# Replacements in a minibinder against a Cytophagales LSM domain-containing protein

The target was an LSM domain-containing protein from Cytophagales.

Target sequence: MGTRQLRLNDSVQIRKRIQEFVGKTISIVLTDNTAMFGVLEKADESKIVLKNMRMKNVSYTFDKIAEVYFDTNA

Starting binder sequence: SNEVALDFKIEFKKKVSLDKLRKLARKFKRKLKKKFGAEIQILVRRDKKGKKHIVSFLALVKKKDEKDVVKFVKDFFNKNAKPLEIKSRVVPD

Structure prediction before any mutation:
């Protein structure tokens, strides 16, 4: 079957694991149920920086992130 | 800029499997690129309550194509999967 998808849907797990995905293309679902897409450029204890489809870096604090998705066997 | 970012959220009954939606999403991505030259990233997921399945994507398209892209999305998904709802909005800069 094609793609396997990793889903992180808990703030503790997101904060704990997000560094694993630096440099990878990820999807996030914000607390307003909006999906955002891009390359995870960096993350620290308070926020992530995502390079979006317009090649712009946008920051999201962890309190605004509901879920993170990554396709593990693309 | 002569482009607009469109956010789409398409909801389906849970009986429409995630695997079926992932296959349909790949077909849609190819057709959108062929017709409008648009690259997109698509997320197929369950809703928070687990009762619906959702296809989410952002499309960066020429402003002149906005209405045609919205129509194409509706036509494609209505033909192939009978969604419960198709929501679209322009993403502010």
């Amino acid at each position: 079957m094609g793609t396997r998808q990793l889903r992180l849907n808990d703030s503790v797990q997101i904060r704990k694991r997000i560094q694993e995905f630096v440099g990878k293309t990820i999807s996030i679902v914000l607390t307003d149920n909006t999906a955002m897409f891009g390359v995870l450029e960096k993350a620290d204890e308070s926020k992530i920086v995502l390079k979006n489809m317009r090649m712009k870096n946008v920051s999201y604090t962890f309190d605004k992130i509901a879920e993170v998705y990554f396709d593990t066997n693309a | 800029s002569n482009e607009v970012a469109l956010d789409f959220k398409i909801e389906f009954k849970k009986k429409v499997s995630l695997d079926k939606l992932r296959k349909l999403a790949r077909k849609f991505k190819r057709k959108l690129k062929k017709k409008f030259g648009a690259e997109i990233q698509i997320l197929v997921r369950r809703d928070k309550k687990g009762k619906k399945h959702i296809v989410s994507f952002l499309a960066l398209v020429k402003k002149k194509d906005e209405k045609d892209v919205v129509k194409f999305v509706k036509d494609f998904f209505n033909k192939n999967a009978k969604p419960l709802e198709i929501k679209s909005r322009v993403v502010p800069d």

All structures and binding effects described here were computed, not measured in a laboratory.

## K9Q/I86V/P92D

Binder K9, in strand 1, hydrogen-bonded to the backbone of target N33, while I86 and P92 had no steady target contact. With K9Q/I86V/P92D, predicted affinity held steady, and the starting binder remained the working design. Q9 kept the hydrogen bond, which apparently did not require a positive charge.

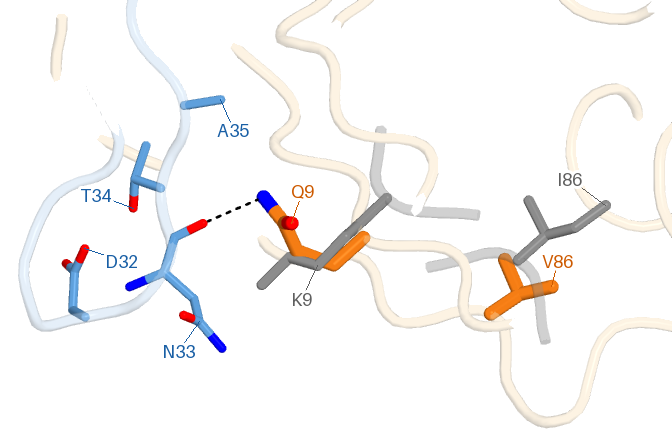
K9Q and I86V near target D32, N33, T34 and A35, with old side chains gray, new ones orange and target residues blue. Here and below, any dashes link polar atoms that lie close in one sampled model; the text counts only contacts that most of the models share.

## Q41F

Binder Q41, in strand 2, lay against target F37. Modelling Q41F suggested poorer binding. The phenylalanine touched both T25 and F37 of the target, so the added contact may not have compensated for losing a flexible, polar side chain.

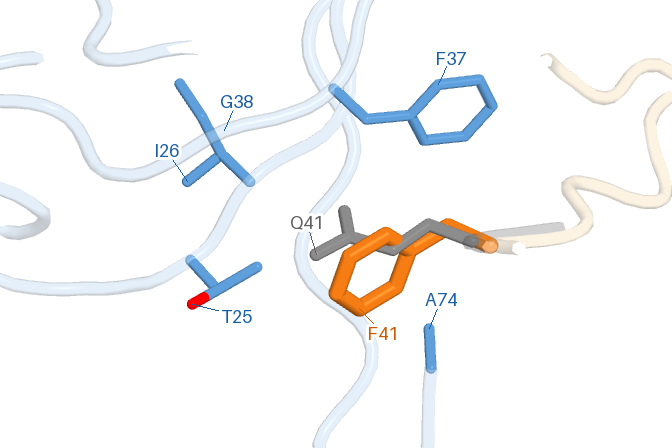
Q41F with target T25, F37 and G38.

## A5R/R45T/L60Q

Binder R45, in strand 2, rested on target V29 and Y69 and hydrogen-bonded to N33; binder L60 lay against target R54, which A5 grazed. In simulations, the A5R/R45T/L60Q mutant was predicted to bind less favorably than the working design. T45 retained only Y69, and although Q60 hydrogen-bonded to R54, the binder shifted and lost packing on target F37 and M53. Threonine's short reach may have contributed.

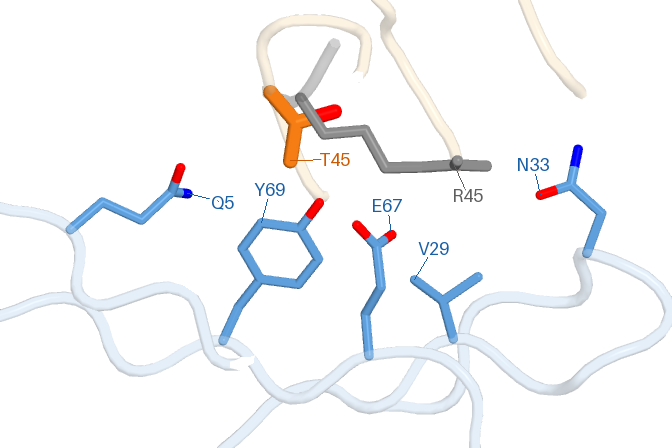
R45T with target V29, N33, E67 and Y69.

## R26F/F57Y/R89P

Binder R89, in strand 4, hydrogen-bonded to target T34, F57 brushed target F37, and R26 had no steady partner. Once R26F/F57Y/R89P was introduced, the binder was predicted to bind more loosely. The T34 bond disappeared, as did the backbone bond from binder V44 to target Q5. Proline lacks a backbone hydrogen-bond donor and may have distorted the strand, though it was not tested alone.

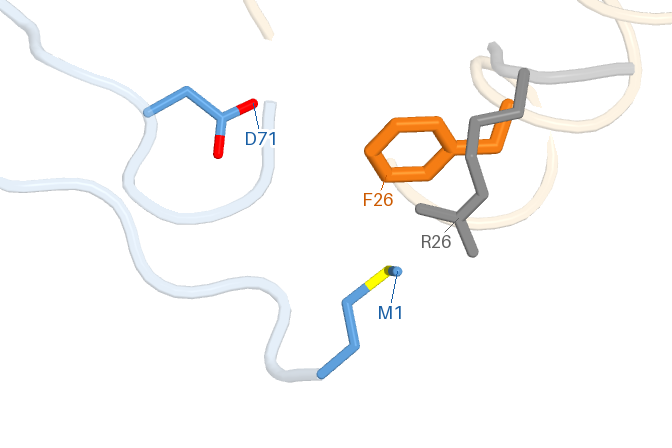
R26F with target M1 and D71.

## R26L/R45L/L58M

This mutant altered the binder's noncontacting R26, its R45 over target V29 and Y69, and its L58, which lay on target M36, F37 and M53 from strand 3. Predicted affinity fell sharply. No reliable arrangement of the complex emerged, so contacts could not reveal which replacement was responsible.

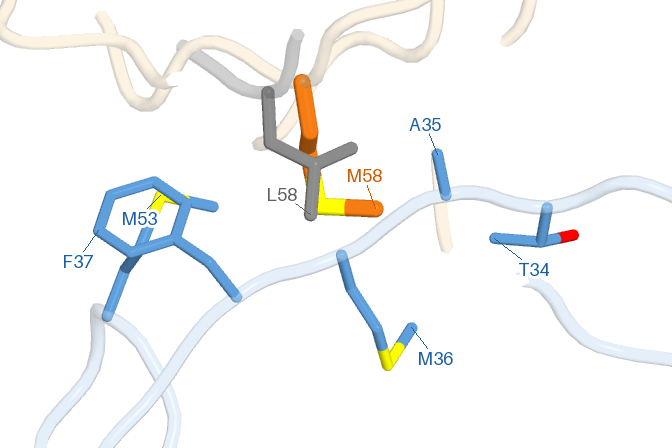
L58M with target M36, F37 and M53.

## A5T/L60G/N78T

Binder L60, in strand 3, and more faintly A5 touched target R54; N78 had no steady contact. Calculations on A5T/L60G/N78T pointed to poorer binding. G60 lost its contact, while binder L43 and L58 lost their packing on target F37. Glycine removes packing surface and favors strands poorly, a plausible but unisolated cause.

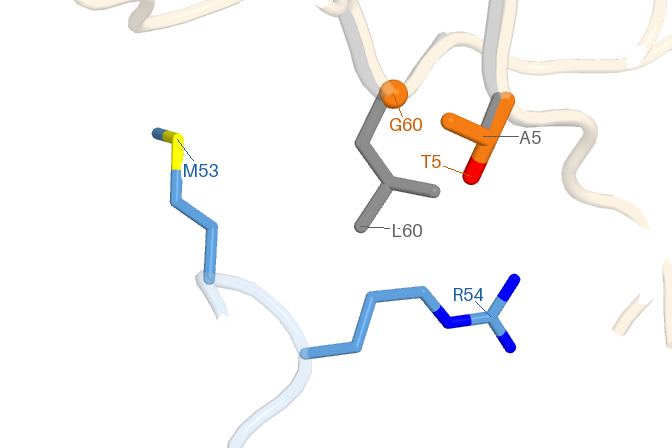
L60G and A5T with target M53 and R54.

## R45F

Binder R45 combined packing on target V29 and Y69 with hydrogen bonds to N33. The R45F mutant was predicted to bind about as favorably as the working design, which was retained. F45 kept only V29, but binder K48 and V91 gained backbone hydrogen bonds to target N33 and R54, respectively. These and the broad ring may have offset the losses.

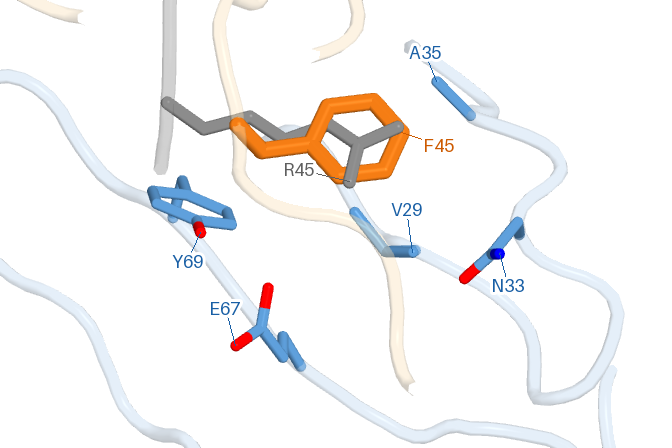
R45F with target V29, N33 and Y69.

## R45I

The same binder arginine, spanning target V29, N33 and Y69, was replaced by isoleucine. With R45I in place, predicted binding was far looser, and no dependable complex was obtained. Since phenylalanine was tolerated, lost charge seemed an insufficient explanation. The position more likely needed a long or flat side chain, consistent with the threonine and leucine mutants.

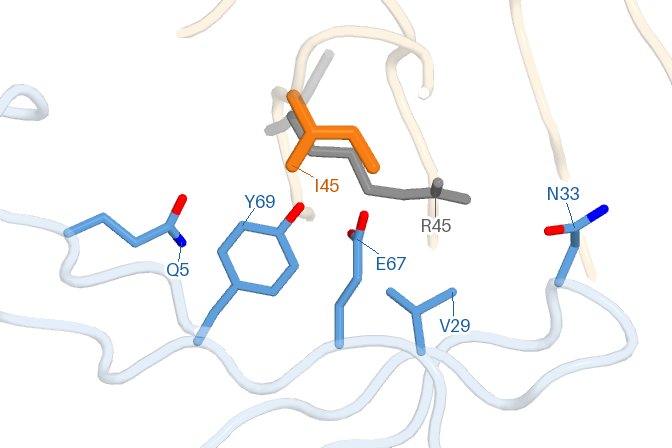
R45I with target V29, N33 and Y69.

## K48R

Binder K48, in a loop, only grazed target T31. Through K48R, predicted affinity rose, and this mutant became the working design. R48 settled against target A66, although binder K9 lost its bond to target N33. Arginine's broad guanidinium group probably offered more contact surface at the same charge.

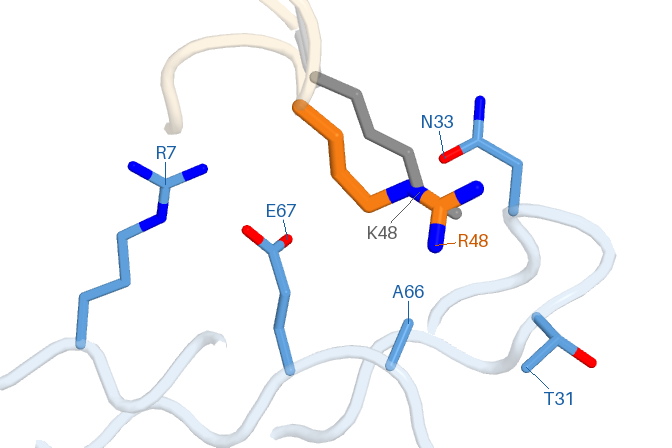
K48R with target T31, N33, A66 and E67.

## Q41N

Binder Q41, against target F37, was shortened by one methylene. Modelling Q41N indicated weaker binding than that of the K48R working design. N41 still touched F37, so the contacts did not explain the loss, but an amide alone was evidently not enough.

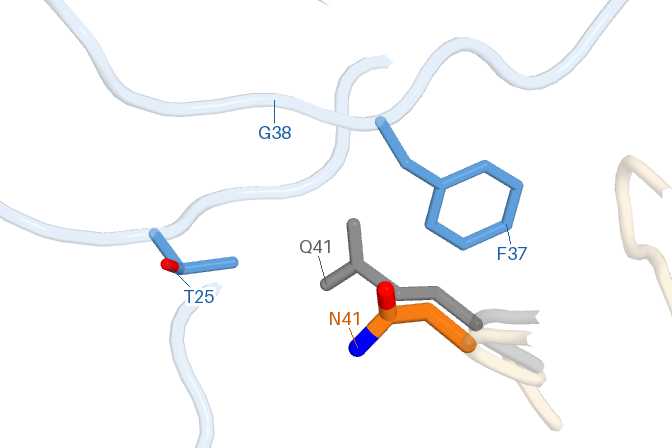
Q41N with target T25, F37 and G38.

## Q41V

The binder glutamine beside target F37 was next replaced by a small, branched hydrophobic residue. In simulations, the Q41V mutant was predicted to bind far less favorably than the working design, although V41 also touched F37. Together with Q41F and Q41N, this suggested that glutamine's length and polarity both mattered.

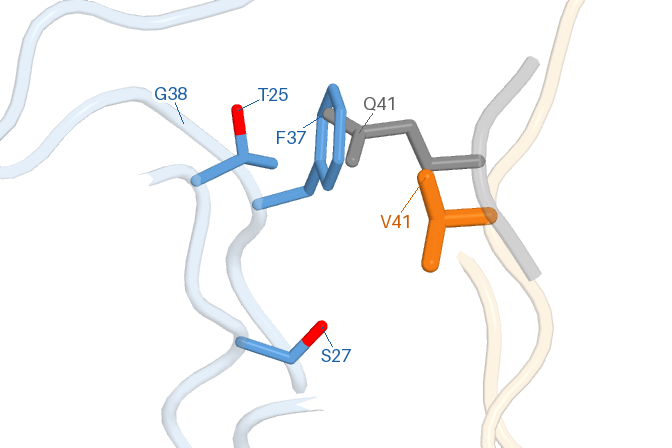
Q41V with target T25, S27 and F37.

## V91E

Binder V91, in the C-terminal loop, had no steady target contact. Once V91E was introduced, the binder was predicted to bind more tightly, and the replacement was carried forward. E91 only brushed target M36 and R54, while binder Q41 gained target M53. Attraction between the new carboxylate and R54 was a plausible reason.

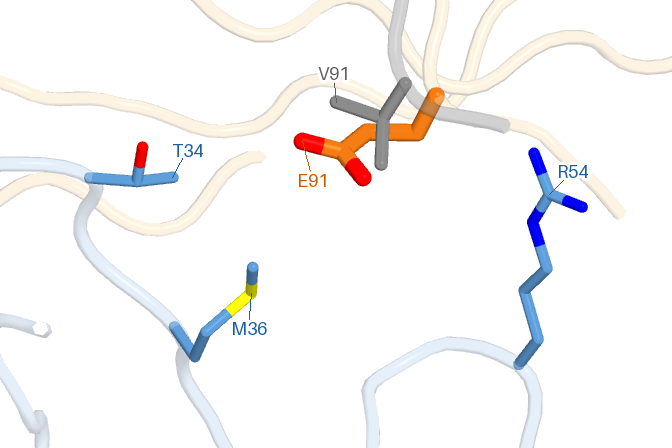
V91E with target T34, M36 and R54.

## K9Q/Q41H/S56V

Binder Q41 now lay on target F37 and M53, K9 grazed target N33, and S56 skimmed target A35 and F37. With K9Q/Q41H/S56V, predicted affinity fell. H41 hydrogen-bonded to target S27 but lost M53, and binder L43 lost target S27 and F37. Q9 bonded to the N33 backbone, yet the new polar contacts apparently did not repay the lost packing.

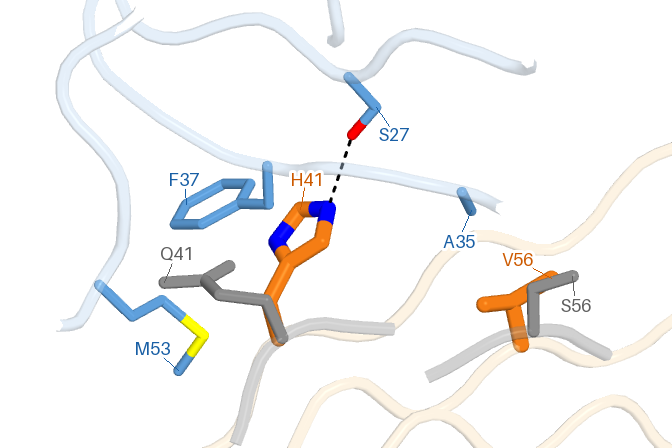
Q41H and S56V with target S27, A35, F37 and M53.

## R22Q/L43M/D93S

Binder L43, in strand 2, lay on target S27, F37 and Y69; D93 formed a salt bridge with target R54, and R22 grazed target Q5. Calculations on R22Q/L43M/D93S suggested much poorer binding. M43 kept leucine's contacts and added V29, whereas S93 merely brushed R54. The lost salt bridge was a likely contributor, though no mutant isolated it.

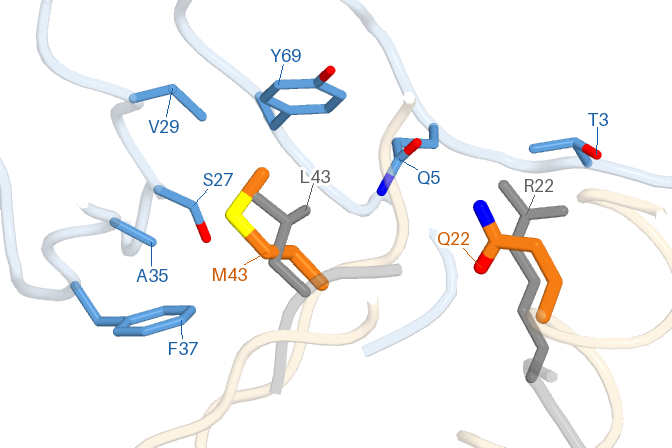
L43M and R22Q with target Q5, S27, V29, F37 and Y69.

## E39R/S56H/L58V

Binder E39 lay against target M53, S56 skimmed target A35 and F37, and L58 rested on F37 and M53. The E39R/S56H/L58V mutant was predicted to bind more favorably and became the working design. H56 packed against A35, V58 kept both contacts, and R39 only grazed M53. Binder R45 exchanged its target N33 bonds for a salt bridge with E67, while R48 bonded to N33. Enlarging one strand 3 residue and trimming another may have improved the fit.

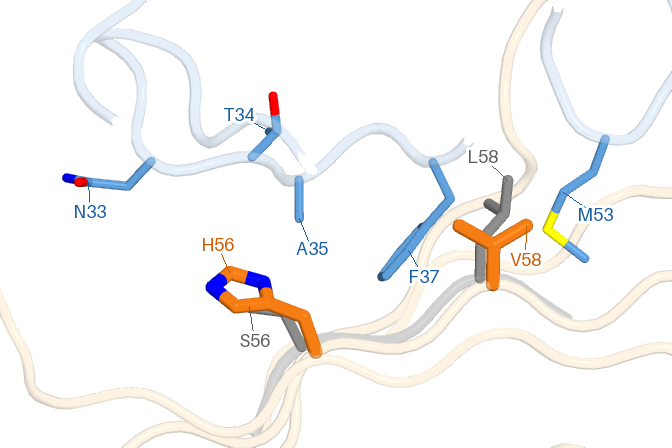
L58V and S56H with target A35, F37 and M53.

## D7M/K29E/K74I

Binder D7, in strand 1, grazed target A35, while the helical K29 and K74 had no steady contacts. With D7M/K29E/K74I, the binder was predicted to bind more tightly, and all three replacements were kept. M7 lay against target M36, and binder H56 gained target F37. A nonpolar chain probably suited M36 better than a carboxylate, although the helix replacements may also have contributed.

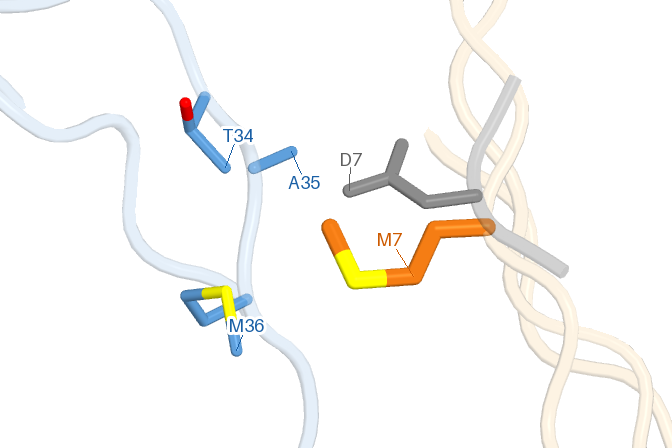
D7M with target T34, A35 and M36.

## The final design and the target's preferences

The best design overall carried D7M/K29E/E39R/K48R/S56H/L58V/K74I/V91E. It was predicted to bind far better than the starting binder, with a confidently modelled interface.

Final binder sequence: SNEVALMFKIEFKKKVSLDKLRKLARKFERKLKKKFGARIQILVRRDRKGKKHIVHFVALVKKKDEKDVVKFVIDFFNKNAKPLEIKSRVEPD

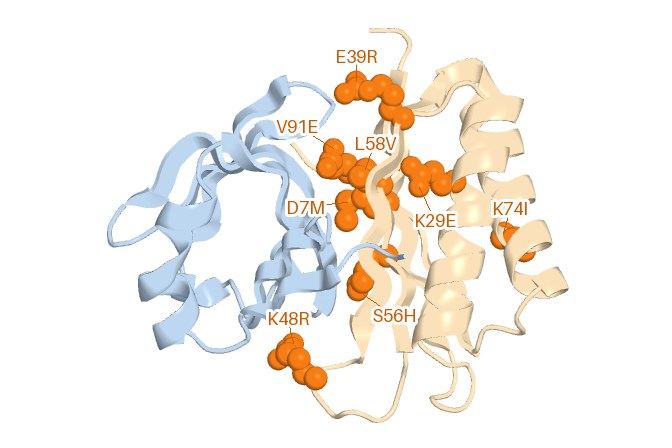
The final complex, with the target pale blue, the binder pale orange and side chains that differ from the start as orange spheres.

The predictions favored close, largely nonpolar packing over target A35, M36, F37, M53 and Y69, supplied by binder M7, L43, H56, V58 and L60, with glutamine specifically at position 41. Binder R22 and the V44 backbone held target Q5. Around this center, the predictions favored complementary charges: binder R45 and R48 near target N33, A66 and E67, and acidic E91 and D93, both salt-bridged to target R54 in the final model. Phenylalanine was an acceptable alternative at binder position 45.

The predictions disfavored every replacement tried at binder position 41 and short or branched side chains at 45. With less certainty, because these came in combinations, they also argued against removing L60 or D93 and against proline at 89.